The target, a bacterial EthD domain-containing protein: MIKLTFCLRRLPHLTREEFQTYWRETHAPLVAKHAEVLGILRYVQNHTAYDEMNAGMQASRGGPPSYDGVAELWFESEEAMAANTSEAAAKAGRELLEDEKKFIDLANSPLWFGDEFEVVK

The starting binder, a nanobody (VHH): ELQLVESGGGLVQAGGSLTVSCAASGFTLFIPIMGWSRQAPGKERELVAAIIDDDDTNYADTVKGRFTISRDNAKNTLYLQMNSLKPEDTAMYYCAKLWWPLTSSLGYWGQGTQVTVSG

The site combined hydrophobic residues from the target's strands (Leu4, Leu73, Phe75, Phe113) and helices (Leu38, Met81, Leu96, Leu97) with polar ones, including Thr85 in a loop and the helical Glu87, Arg94 and Lys101. All structures and outcomes described here were computed from models of the interface, and none was measured. Numbering runs sequentially along each chain and follows no antibody scheme.

In the starting binder, the CDR3 stretch Trp99, Trp100, Pro101 and Leu102 covered the hydrophobic surface. Binder residues 30 to 32 in CDR1 and Ile52 in CDR2 made backbone hydrogen bonds to target Arg94, while binder Asp56 formed a salt bridge with target Lys101. Each variant was made from and compared with the reference, the best design so far, which at first was this one.

The first variant combined P32D, W99S and P101H, and was predicted to bind worse. In the reference, binder Pro32 had bonded through its backbone to target Arg94, Trp99 had rested against target Leu38, Phe75 and Met81, and Pro101 against target Leu4, Leu111 and Phe113. The variant could not be placed reliably on the target. Polar side chains probably suited those greasy surfaces poorly, but no single mutation could be blamed.

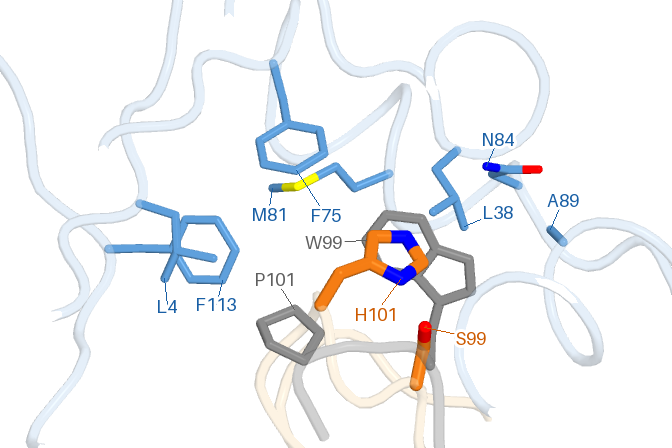
P101H and W99S, with old side chains in gray, new ones in orange, and target residues including Leu4, Phe75, Met81 and Phe113 in blue. Here and below, any dashes link polar atoms that lie close in one sampled model; the discussion ignores those that don't recur across predictions.

Together, I33F, L102S and L106F were predicted to weaken binding greatly. Binder Ile33 and Leu102 had both leaned on target Leu97, while binder Leu106 had only grazed target Ala82. No dependable arrangement emerged for the new complex. A bulkier ring on one side of target Leu97 and a small hydroxyl group on the other may have spoiled the fit around it, although the effects were not separated.

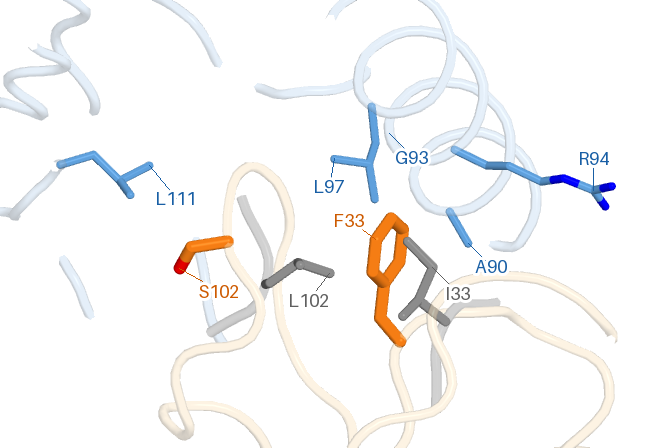
I33F and L102S beside target Ala90, Gly93, Arg94, Leu97 and Leu111.

A variant carrying I31E, W99M and P101E was far less likely to bind, by the model. Binder Ile31 had lain along target Glu87 and Lys91, with its backbone bonded to Arg94, and the other mutated positions had faced hydrophobic residues. The new contacts were uncertain. One glutamate may have been repelled by target Glu87, and the other may have paid the cost of burying a charge near target Leu4 and Phe113.

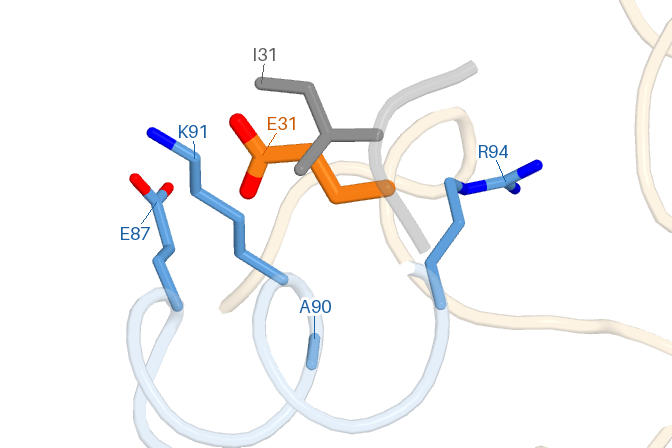
I31E among target Glu87, Ala90, Lys91 and Arg94.

The single CDR2 mutation D53G was predicted to impair binding severely. Binder Asp53 had made no consistent contact with the target, and the variant had no trustworthy placement, so contacts did not explain the result. Glycine gives a backbone extra freedom, and one possibility is that it loosened the loop carrying binder Ile52 and Asp56.

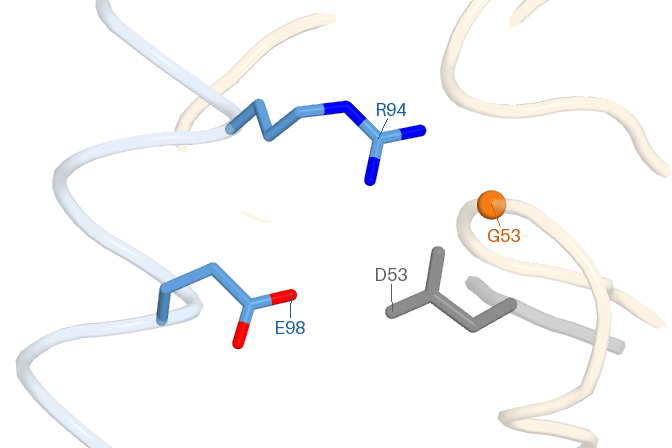
D53G, laid onto the earlier design's pose, near target Arg94 and Glu98.

With K97A, at the base of CDR3, the nanobody was predicted to bind much worse. Binder Lys97 had donated a hydrogen bond to the backbone of target Thr85, and with alanine the model found no convincing complex. A methyl group could neither make that bond nor fill the space of the long lysine chain, and either loss might have mattered. The starting design remained the reference.

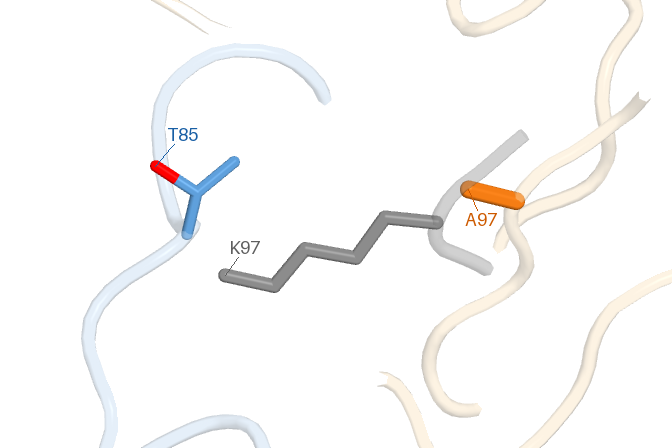
K97A opposite target Thr85.

F30S, in CDR1, was predicted to improve binding. Binder Ser30 kept the hydrogen bond that Phe30 had made to target Arg94, as a backbone interaction does not require a particular side chain. Elsewhere, binder Leu106 settled against target Ala82. The phenyl ring had shown no packing on the target, so a small polar residue plausibly gave up little there. This variant became the reference.

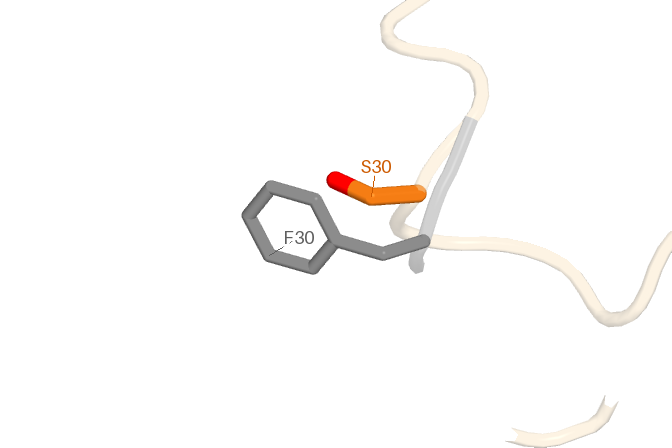
F30S, with no target residue close enough to be drawn.

K97H made the binder less likely to bind, by the model. The hydrogen bond from binder Lys97 to the backbone of target Thr85 could no longer be confirmed, because the variant's position was uncertain. Histidine can form hydrogen bonds too, but its shorter, stiffer side chain may have fitted poorly where lysine had reached across.

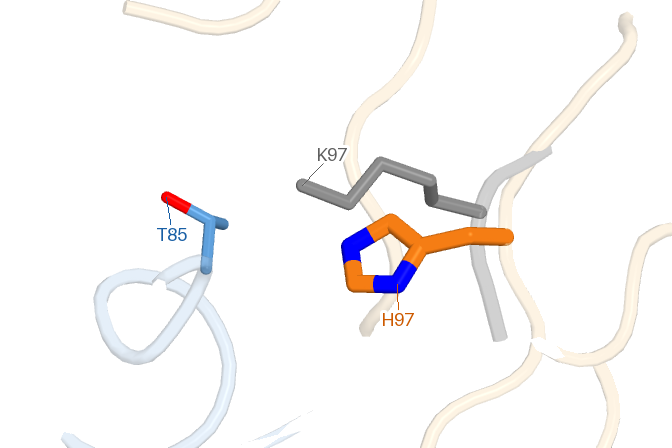
K97H and the nearby target Thr85.

P101N was predicted to weaken binding sharply. Binder Pro101 had sat against target Leu4 and Phe113, whereas the asparagine variant had no well-defined binding mode. Proline offers a nonpolar ring and restricts the backbone, and asparagine does neither. Because this mutation came alone, it tied the loss to position 101, probably through packing, loop shape or both.

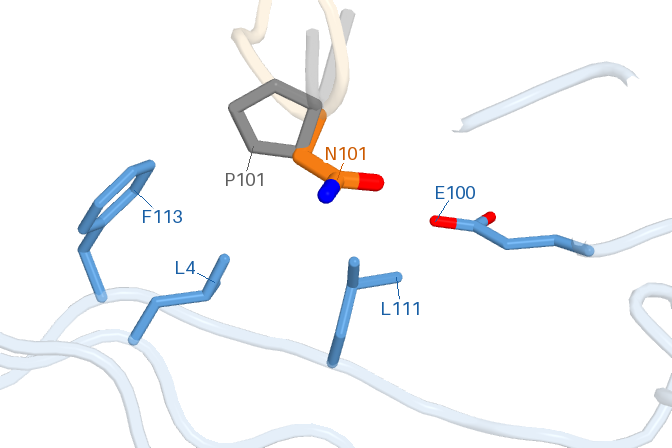
P101N surrounded by target Leu4, Glu100, Leu111 and Phe113.

The W99V variant was predicted to bind better. Binder Trp99 had pressed on target Phe75 and Met81, while Val99 only brushed target Met81, Ala82, Asn84 and Thr85. Its neighbor, binder Trp100, gained packing with target Leu38 and Phe75 and lost it with Leu73. The smaller residue may have let the remaining tryptophan seat itself more favorably, so that less contact at one position helped the loop as a whole. W99V joined F30S in the reference.

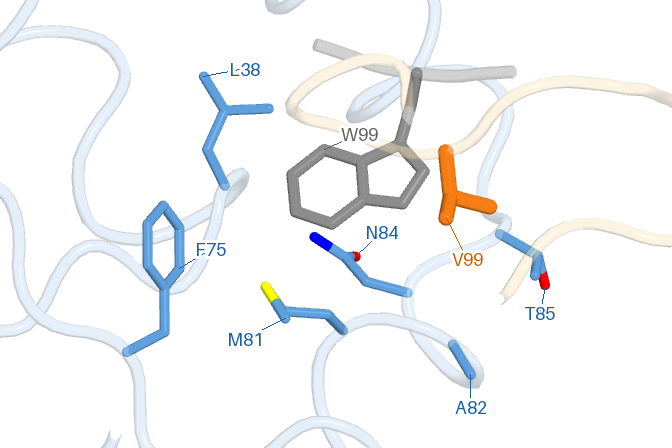
W99V with target Leu38, Phe75, Met81, Ala82, Asn84 and Thr85.

The combination of S30Q, L102I and L106F was predicted to impair binding. Binder Gln30 retained the backbone bond to target Arg94. Ile102 scarcely reached target Leu97, where Leu102 had packed, although binder Ile33 picked up contact with that residue. Binder Phe106 kept the leucine's contacts with target Met81 and Ala82 and extended to Glu78 and Phe113. The wider footprint was not enough, perhaps because isoleucine's branching fitted less well or the new ring crowded the loop.

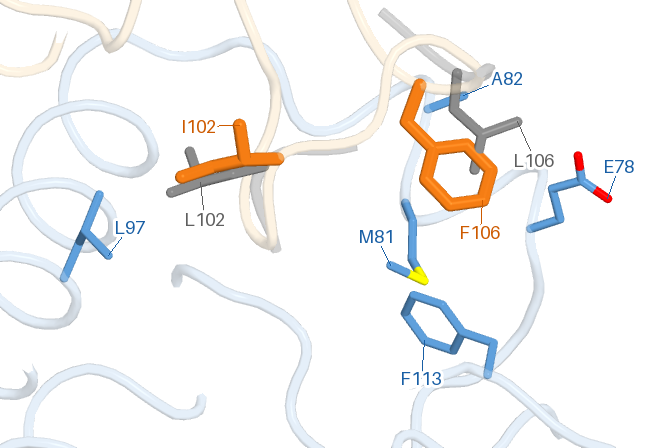
L106F and L102I alongside target Glu78, Met81, Ala82, Leu97 and Phe113.

P32Y, K97L and S105P, made together, were predicted to strengthen binding. Binder Tyr32 preserved the backbone bond to target Arg94, added a hydrogen bond to the backbone of target Thr85, and lay against Glu87 and Ala90. The binder's new Leu97 lost the lysine's bond to that threonine and only skimmed it. Binder Pro105 met target Ala82, where serine had made no lasting contact, and binder Trp100 added packing with target Ile40 and Leu73.

Tyrosine may have taken over the lysine's bonding role, which would explain why lysine could be spared here but not in K97A or K97H. Leucine might also have filled the space better than those residues. No mutation was isolated, and all three were carried into the reference.

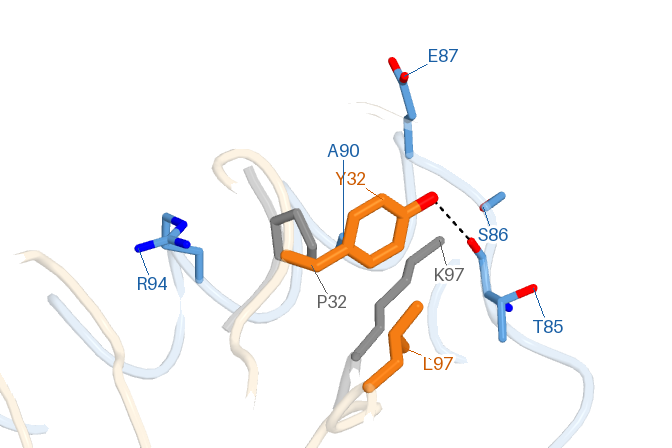
P32Y and K97L next to target Thr85, Ser86, Glu87, Ala90 and Arg94.

A variant with Y32P, V99W and L106F was predicted to bind far worse. In the reference, binder Tyr32 had engaged target Thr85, Glu87, Ala90 and Arg94, while binder Val99 and Leu106 had made only glancing contacts around target Ala82. The altered complex could not be modelled with confidence. It had neither tyrosine nor lysine to bond to target Thr85, and it restored the bulk at position 99, either of which could have contributed.

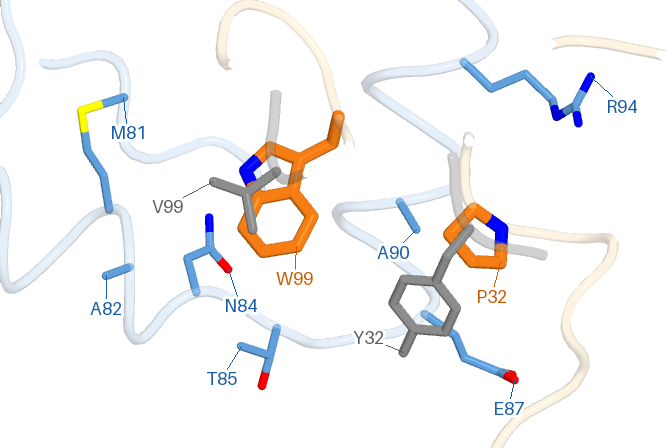
Y32P and V99W with target residues including Met81, Thr85, Glu87 and Arg94.

By the model, P101M left the nanobody less likely to bind. Binder Met101 kept the proline's contacts with target Leu4 and Phe113 and added Phe6 and Leu111, but binder Leu102 no longer packed against target Leu97. Taken with P101N, this suggested that hydrophobicity alone was insufficient, and that proline's compact, rigid ring helped to shape the loop.

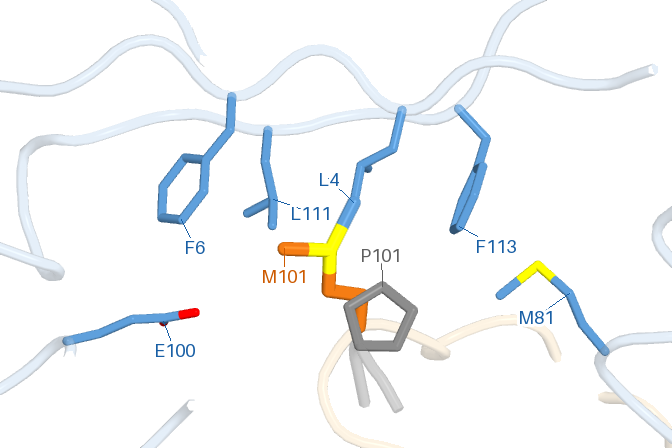
P101M among target Leu4, Phe6, Met81, Glu100, Leu111 and Phe113.

T103S left predicted binding about the same. Binder Thr103 had been at the edge of contact with target Met81 and Phe113, and serine made no persistent contact. Binder Val99 gained packing with target Thr85, while binder Leu102 lost it with target Leu97. The threonine's methyl group apparently mattered little, and the reference was kept.

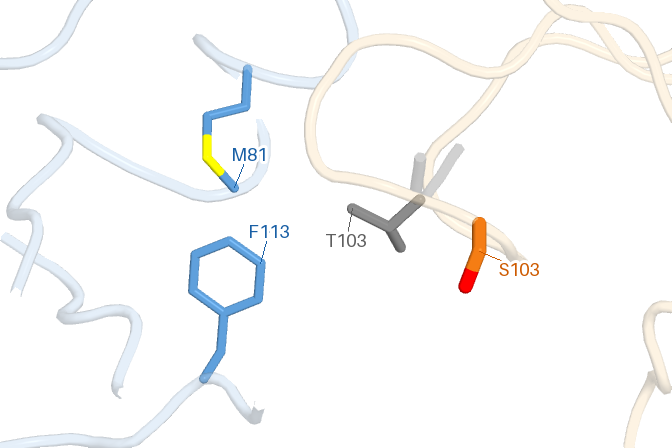
T103S near target Met81 and Phe113.

The S104A variant was predicted to bind about as well as the reference. Neither side chain at this CDR3 position engaged the target consistently, which probably made the hydroxyl group dispensable. Binder Tyr32 gained packing with target Thr85 without a clear benefit, and the mutation was not retained.

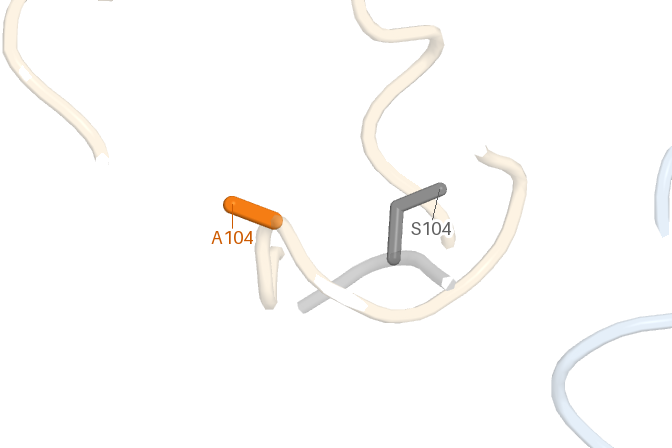
S104A, with no target residue within drawing distance.

V99I made no appreciable difference to predicted binding. Binder Ile99 rested on target Thr85, which valine had touched only lightly, and binder Ile33 gained contact with target Arg94. The position seemed to accept either branched aliphatic residue, and valine stayed.

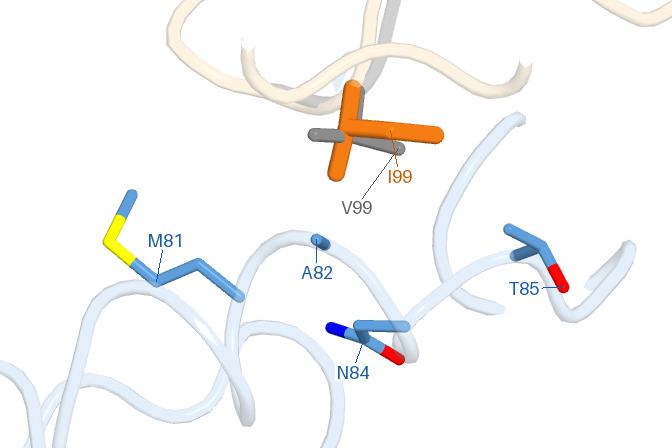
V99I facing target Met81, Ala82, Asn84 and Thr85.

The best design overall carried F30S, P32Y, K97L, W99V and S105P. It was predicted to bind far better than the starting nanobody, and its interface was modelled with confidence.

Its sequence: ELQLVESGGGLVQAGGSLTVSCAASGFTLSIYIMGWSRQAPGKERELVAAIIDDDDTNYADTVKGRFTISRDNAKNTLYLQMNSLKPEDTAMYYCALLVWPLTSPLGYWGQGTQVTVSG

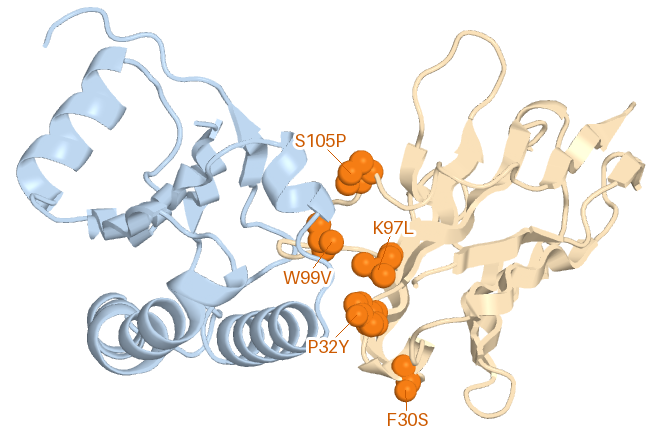
The whole final complex, with the target in pale blue, the binder in pale orange, and side chains that differ from the start as orange spheres.

Against this target, the predictions favored a hydrophobic CDR3 built around a large aromatic residue, Trp100, which lay against target Leu38, Ile40, Leu73, Phe75, Gly93 and Leu96, though it was never itself mutated. Beside it, they favored valine or isoleucine at binder position 99 and proline at 101 against target Leu4 and Phe113. The best design also kept binder Leu102 on target Leu97 and placed binder Pro105 on target Ala82. On the polar side, the favored arrangement had backbone bonds from binder residues 30 to 32 and 52 to target Arg94, serine at 30, a salt bridge from binder Asp56 to target Lys101, and a hydrogen bond to the backbone of target Thr85, ultimately supplied by binder Tyr32.

The predictions argued against replacing binder Pro101, putting glycine at 53, keeping tryptophan at 99, or removing Lys97 without another partner for target Thr85. Phenylalanine at binder position 106 appeared only in variants predicted to bind worse, but it was never tested alone, so the case for avoiding it was less certain.